# Nanobody design against a pilus formation protein domain

The site on this target, a pilus formation protein N-terminal domain-containing protein from a Magnetococcales bacterium, offered little to grip. Its strands and loops were rich in glycine, alanine and small polar residues, with a methionine, a proline and a glutamate among them. A binder had to bury modest hydrophobic patches while satisfying exposed polar groups. Nothing here was measured; all structures and effects are computed predictions.

Target sequence: MISVTQKIRAGLAVLVIGMGSARADGVLTPAHGGKMVESHGQRLELTVRESTVDLFLADHGNQPISAMGATGKVVFLVNGKRVETAINPAGENRLSGNAPEAVTGFSSAVITVERDGKPLSARISATH

Starting nanobody: EVQLVESGGGLVQAGGSLRLSCVASGISLNGYANAWYRQPPGNERDWVATIYKGSKNYADSVKGRFTVSRDNAKNTLYLQMNSLEPEDTATYYCWDGYNKIWGQGTLVTVSS

Computed backbone of the complex, before any changes:
């Protein structure tokens, strides 16, 4: 899935496994106030504001991965109803889209990101 | 043959306007995400705007000055660029999200 475009950040994500576990208490802190999930060495941060859906792509070390050339979708479960939205490049490491209805109250979200024919999938449960 | 061809670039004075076109052949743009990117001289390609089913998003640096649109009958993506600034100087590329293909680019030079 890593394309020529992703070379911009993926090299930094060679993911020097840090020697110390004390990298920083803030390494796992969401950069955009969203919900985070890790899948296959990549971190995804999902934010929702009413029907606006943003997904931020990062490597395991929380370094941004360019969203150029990527597409994706998020399927939300909201009050027992599935709500699907496409997300598309919106600058830097962000994919963005608008759901057909508000999704701020979702109980779960299934995220799929595709670049160069290789999908990456992850699930977020709304805890808190 | 599947391709995207940009046109409409050129030299323009600061404050001026240009309209870029991206004509698709061999594929349909209807129903898919399309985007404009730009590559300033000596820099990486930066996102400018995306359109998907009528929804439009813009980079902060161009919001209010640029408008992305699509004419499905002509299979053409447009970028209307108003109030151009020297910092808008770049090669502009269109992108189709379904086929994951890029155009060859059209150069825009904004002089002071």
């Amino acid at each position: 899935m890593i394309s020529v475009t992703q070379k911009i950040r993926a090299g930094l994500a060679v993911l020097v496994i840090g020697m110390g576990s004390a990298r920083a208490d803030g390494v796992l802190t969401p950069a955009h106030g969203g919900k985070m999930v890790e899948s296959h060495g990549q971190r995804l941060e999902l934010t929702v504001r009413e029907s606006t859906v943003d997904l931020f792509l990062a490597d395991h070390g929380n370094q941004p991965i360019s969203a150029m050339g990527a597409t994706g979708k998020v399927v939300f479960l909201v009050n027992g109803k599935r709500v699907e939205t496409a997300i598309n490049p919106a600058g830097e490491n962000r994919l963005s889209g608008n759901a057909p209805e508000a999704v701020t109250g979702f109980s779960s979200a299934v995220i799929t990101v595709e670049r160069d024919g290789k999908p990456l999938s992850a699930r977020i449960s709304a805890t808190h | 043959e599947v391709q995207l061809v940009e046109s409409g670039g050129g030299l323009v004075q600061a404050g001026g306007s240009l309209r870029l076109s991206c004509v698709a052949s061999g594929i349909s743009l209807n129903g898919y995400a399309n985007a404009w990117y730009r590559q300033p001289p000596g820099n990486e390609r930066d996102w400018v705007a995306t359109i998907y089913k009528g929804s439009k998003n813009y980079a902060d640096s161009v919001k209010g000055r640029f408008t992305v649109s699509r004419d499905n009958a002509k299979n053409t993506l447009y970028l209307q660029m108003n109030s151009l600034e020297p910092e808008d100087t770049a090669t502009y590329y269109c992108w189709d999200g379904y086929n994951k293909i890029w155009g060859q680019g059209t150069l825009v030079t904004v002089s002071s």

Numbering is sequential along each chain, not by an antibody scheme.

Initially, the binder's framework residues Tyr37, Arg45 and Trp102 surrounded target Met68. Binder Trp47 covered target Pro89, Ala90 and Gly91 and, like binder Thr50, hydrogen-bonded to the Pro89 backbone. The CDRs supplied the remaining contacts. Each round mutated the incumbent, the best binder so far.

## Round 1: Ser55Leu/Trp95Phe

This pair was predicted to weaken binding greatly, and gave no reliable complex. In CDR2, binder Ser55 had hydrogen-bonded to target Asn98; in CDR3, Trp95 had covered target Gly69, Thr71 and Pro89. Leucine lacks the hydroxyl and phenylalanine spans less surface, so either could have contributed.

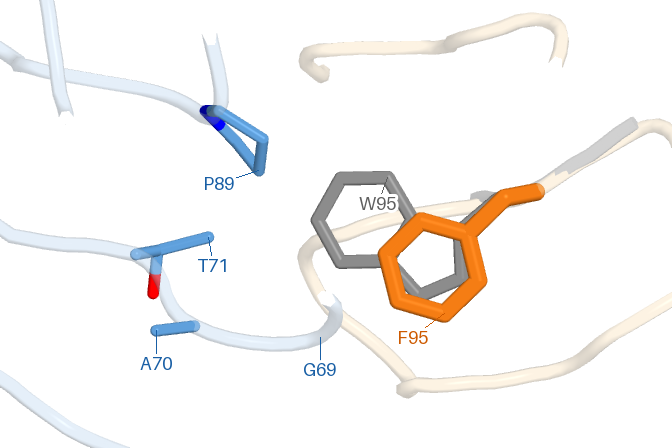
Trp95Phe on the earlier pose near Gly69, Thr71 and Pro89, with the old side chain gray, the new orange and target residues blue. Dashes in these pictures mark polar contacts in a single prediction; the description keeps to bonds found in a majority of the models.

## Round 2: Asn30Asp/Ser55Gln

The variant came out ahead in the prediction and became the incumbent. Binder Gln55 lay against target Asn98 and hydrogen-bonded to its backbone, plausibly helped by a longer reach than serine's. CDR1 position 30 made no lasting contact either way, though its contribution could not be excluded.

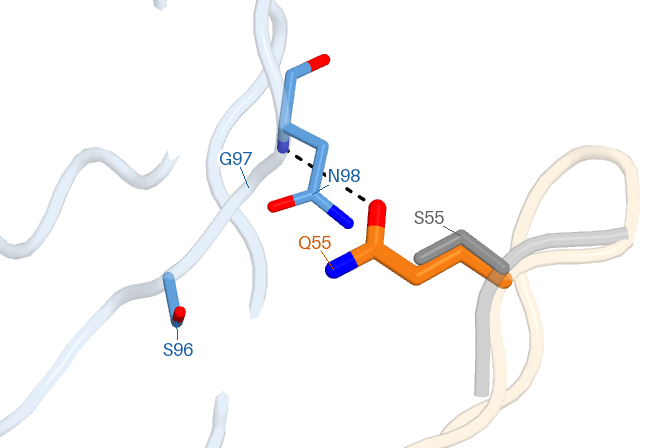
Ser55Gln beside target Ser96, Gly97 and Asn98.

## Round 3: Ala33Thr/Lys100Asp

A large predicted loss followed, with no dependable pose. In the incumbent, CDR3 Lys100 hydrogen-bonded to target Thr71 and formed a salt bridge with target Glu114, which aspartate would probably repel. Threonine also added bulk where CDR1 Ala33 met target Asn88.

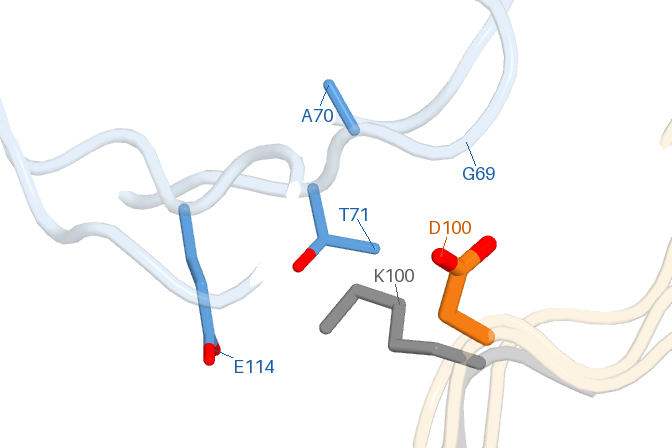
Lys100Asp on the earlier pose, near target Thr71 and Glu114.

## Round 4: Tyr52His/Gly97Asp

These mutations were predicted to be very harmful, leaving the binder's placement uncertain. CDR2 Tyr52 had rested on target Ala86, and CDR3 Gly97 had grazed target Thr71. Histidine offers less hydrophobic cover, while aspartate may have crowded the loop.

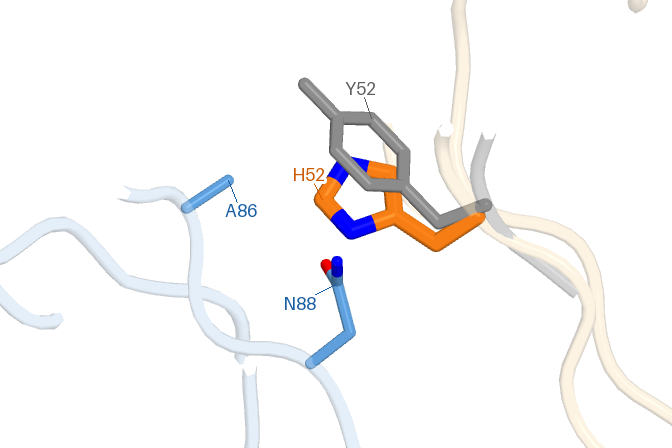
Tyr52His on the earlier pose, near target Ala86 and Asn88.

## Round 5: Ala33Ser/Gln55Asn

The prediction put this variant far behind. Binder Ser33 kept contact with target Asn88 and added a hydrogen bond, but the shorter Asn55 lost its backbone bond to target Asn98 and only brushed that residue. The new bond evidently did not rescue the pair.

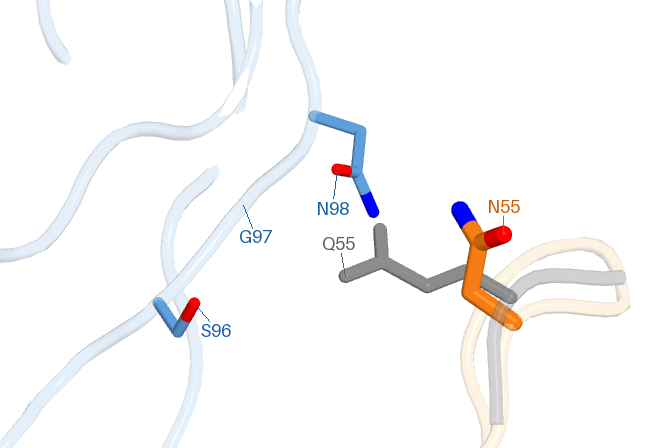
Gln55Asn beside target Ser96, Gly97 and Asn98.

## Round 6: Gly97Asn/Lys100Pro

Predicted binding weakened sharply, and no trustworthy arrangement emerged. Proline could not reproduce the lysine's bonds to target Thr71 and Glu114. Both mutations also restrict the backbone, which may have distorted CDR3.

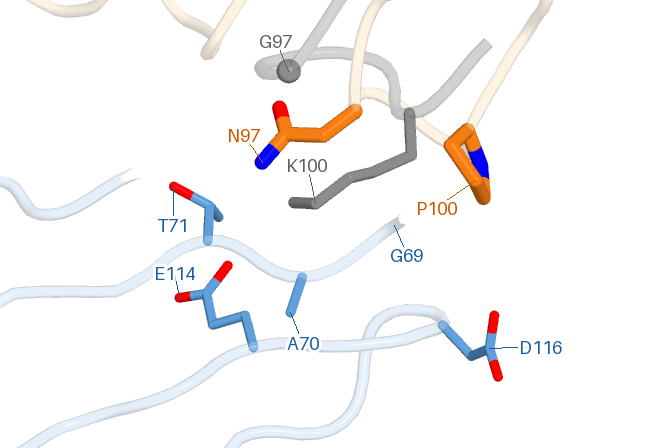
Gly97Asn/Lys100Pro with target Gly69, Thr71 and Glu114.

## Round 7: Gly54Thr/Asn99Tyr

This pair was predicted to be helpful and was carried forward. Neither binder position touched the target consistently, before or after, but neighboring Lys100 now also leaned against target Glu114. An indirect effect on loop shape was possible, though unproven.

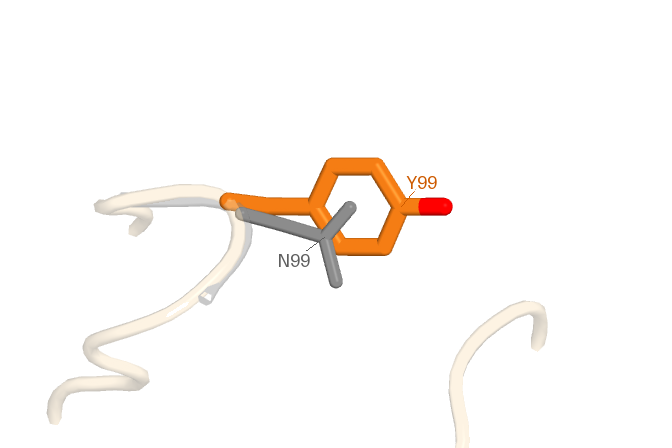
Asn99Tyr, with no target residue close enough to draw.

## Round 8: Trp95Leu/Lys100Arg

The result was a large predicted loss, without a credible pose. Leucine lacks the broad ring that had covered target Gly69, Thr71 and Pro89. Arginine kept the positive charge, but its bulkier tip may not have suited target Thr71 and Glu114.

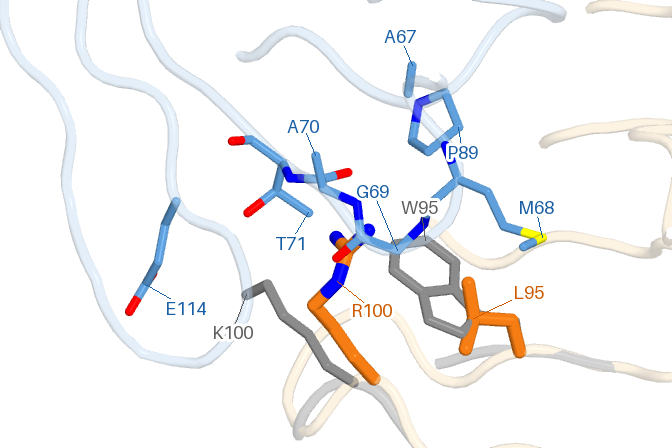
Trp95Leu/Lys100Arg on the earlier pose, near target Thr71, Pro89 and Glu114.

## Round 9: Tyr52Lys/Trp95Val

This variant fell far behind in the prediction and could not be placed reliably. It removed the aromatic rings over target Ala86 and the Gly69–Pro89 patch, which a flexible lysine and a small valine probably covered poorly.

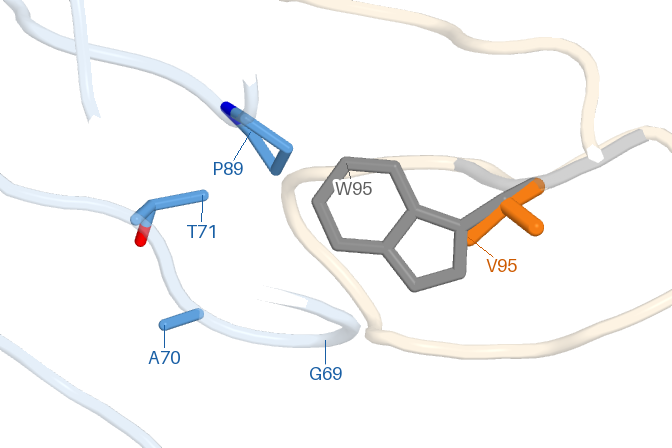
Trp95Val on the earlier pose, near target Gly69, Thr71 and Pro89.

## Round 10: Tyr52Phe/Gly97Gln

The pair was predicted to weaken binding severely. Binder Phe52 still rested on target Ala86. Binder Gln97 met target Thr71 and hydrogen-bonded to it, while Lys100 lost its hold there, suggesting competition for the threonine. The missing tyrosine hydroxyl may also have mattered.

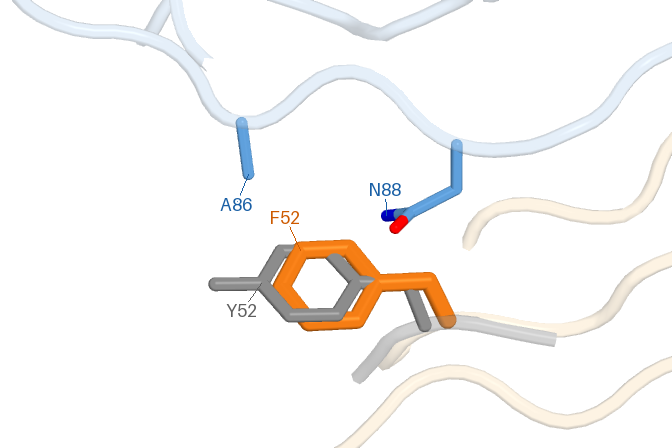
Tyr52Phe beside target Ala86 and Asn88.

## Round 11: Tyr52His/Gly97Phe

The predicted loss was large, and the complex was left undefined. Histidine again replaced the tyrosine over target Ala86, while phenylalanine put a bulky ring beside target Thr71, where space was probably scarce.

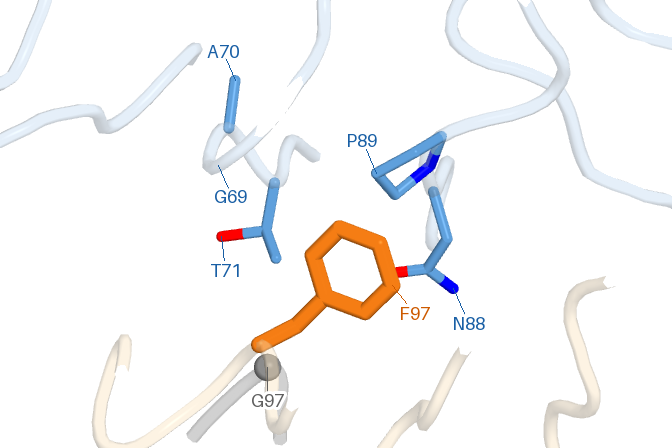
Gly97Phe on the earlier pose, near target Thr71, Asn88 and Pro89.

## Round 12: Tyr32Gly/Tyr98Asn

These mutations were predicted to strengthen binding, giving a new incumbent. Neither binder position, in CDR1 or CDR3, held a persistent contact before or after. Binder Lys100 lost its close packing with target Glu114 but kept the salt bridge. The contacts did not explain the gain.

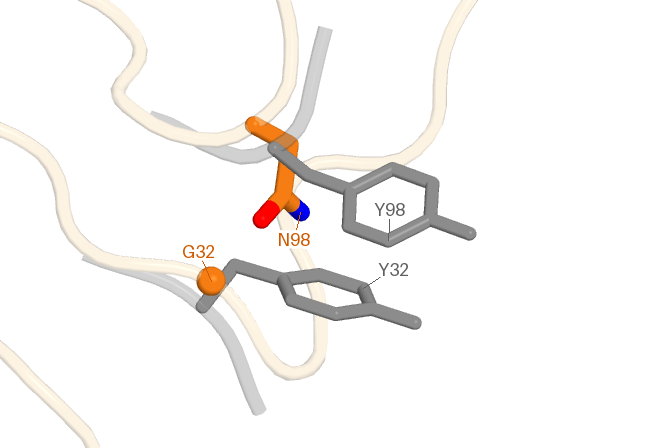
Tyr32Gly/Tyr98Asn, with no target residue close enough to draw.

## Round 13: Gln55His/Gly97Thr

This combination was predicted to be very harmful. Binder His55 still hydrogen-bonded to target Asn98, though no longer to its backbone. Binder Thr97 pressed against target Thr71, and both Trp95 and Lys100 lost contact with it, again suggesting displacement.

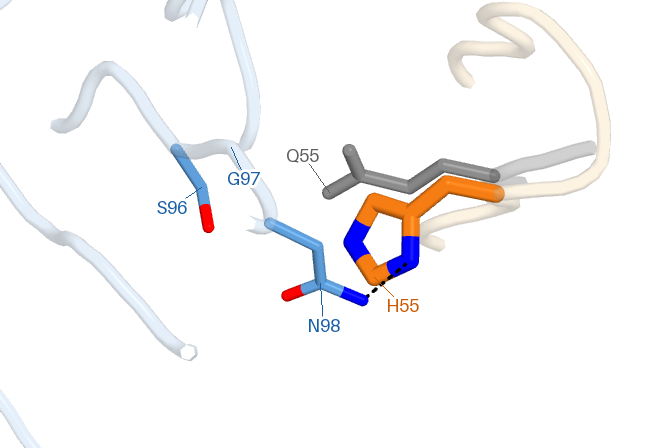
Gln55His beside target Ser96, Gly97 and Asn98.

## Round 14: Gln55Leu/Asn57His

The pair was predicted to be harmless but no better, so the incumbent stayed. In a shifted pose, binder Leu55 traded the hydrogen bond for packing against target Gly97 and Asn98. CDR2 His57 lay against target Ala90 and Ser96, where asparagine had only skimmed Ser96. The extra packing may have offset the lost bond.

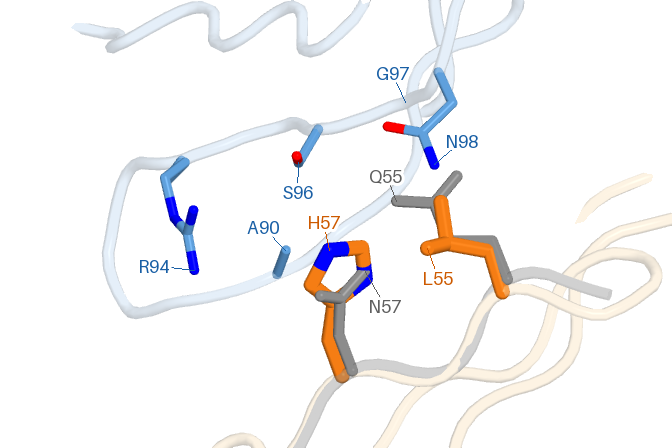
Gln55Leu/Asn57His with target Ala90, Ser96, Gly97 and Asn98.

## Round 15: Asn57Phe/Gly97Asn

The variant came out behind in the prediction. Binder Phe57 spread over target Ala90 and Ser96 through Asn98, and binder Asn97 hydrogen-bonded to the backbone of target Gly69 and Ala70. However, the pose shifted: binder Arg45 left target Met68, Trp47 lost its bond to target Pro89, and Trp95 moved from target Gly69 to Met68. Binder Asp46 also approached the like-charged target Glu92. These costs apparently outweighed the new contacts.

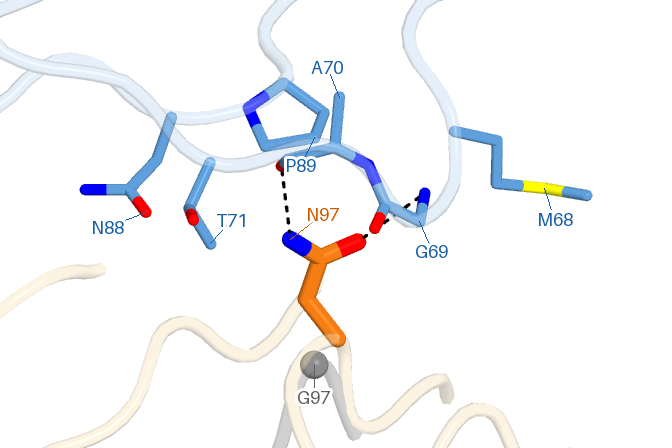
Gly97Asn near target Gly69, Ala70 and Pro89, with the old binder laid onto the new pose.

## Round 16: Ala33His/Trp95Tyr

Predicted binding was much weaker, with no convincing pose. Histidine may have been too large against target Asn88, and tyrosine too narrow to replace tryptophan across target Gly69, Ala70, Thr71 and Pro89.

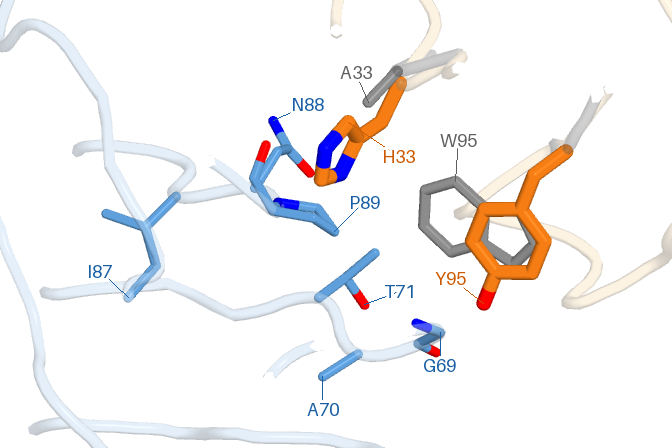
Ala33His/Trp95Tyr on the earlier pose, near target Thr71, Asn88 and Pro89.

## Round 17: Asn57Gly/Gly97Arg

This pair brought a large predicted loss and an unresolved placement. Binder Asn57 had had little contact with target Ser96 to lose, making the long arginine beside target Thr71 the likelier cause, although glycine could have loosened CDR2.

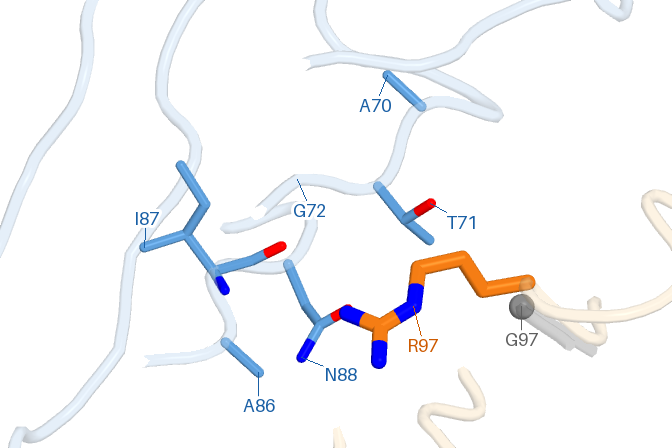
Gly97Arg on the earlier pose, near target Thr71, Ala86 and Asn88.

## Round 18: Asn57Phe/Lys100His

The variant came out far behind in the prediction and adopted a different pose. Binder Phe57 landed on target Met68, while His100 met target Thr52 and hydrogen-bonded to target Ser96. Short and mostly neutral, histidine probably could not replace the lysine's link to target Thr71 and Glu114.

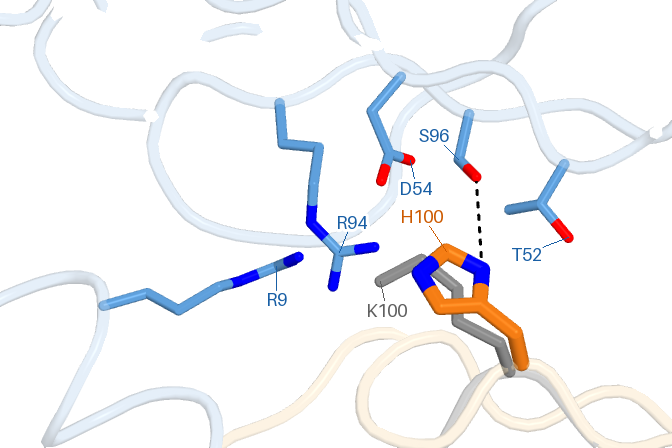
Lys100His near target Thr52 and Ser96, with the old binder laid onto the new pose.

## Round 19: Ala33Val/Asn57Glu

These mutations were predicted to weaken binding greatly. Binder Val33 still met target Asn88, and Glu57, like the asparagine, only grazed target Ser96. The contacts left the loss unexplained; added bulk and added charge were both candidates.

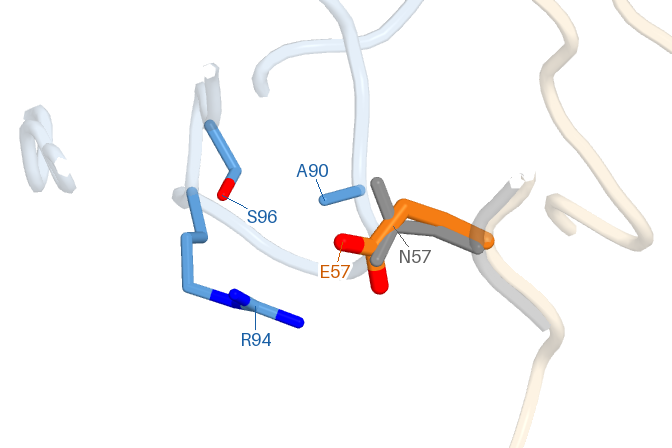
Asn57Glu beside target Ala90, Arg94 and Ser96.

## The resulting design

The round 12 design was the best overall, far ahead of the start in the prediction and with a confidently modelled interface. It carried Asn30Asp/Tyr32Gly/Gly54Thr/Ser55Gln/Tyr98Asn/Asn99Tyr, of which only Gln55 steadily touched the target.

Final nanobody: EVQLVESGGGLVQAGGSLRLSCVASGISLDGGANAWYRQPPGNERDWVATIYKTQKNYADSVKGRFTVSRDNAKNTLYLQMNSLEPEDTATYYCWDGNYKIWGQGTLVTVSS

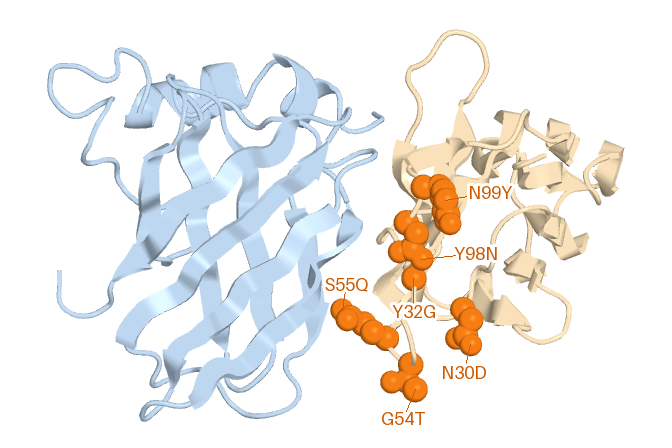
The final complex, with the target pale blue, the binder pale orange and side chains differing from the start as orange spheres.

## What the target wants

Mutations always came in pairs, so these preferences are inferences. The predictions favored keeping the binder's unmutated anchors: Tyr37, Arg45 and Trp102 around target Met68, and Trp47 and Thr50 bonded to the target Pro89 backbone.

In CDR3, they favored a broad tryptophan at 95 over target Gly69, Ala70, Thr71 and Pro89, glycine at 97 to leave room, and lysine at 100 linking target Thr71 and Glu114. Elsewhere in the binder, they favored a small alanine at 33 against target Asn88, tyrosine at 52 over target Ala86, and glutamine at 55 reaching the target Asn98 backbone. Leucine at 55 was tolerated alongside His57.

Every variant that replaced binder Ala33, Tyr52, Trp95, Gly97 or Lys100 was a predicted loss, even with similar chemistry. The predictions argued for exploring loop positions outside this core, and against adding contacts that displace existing ones, especially around target Thr71.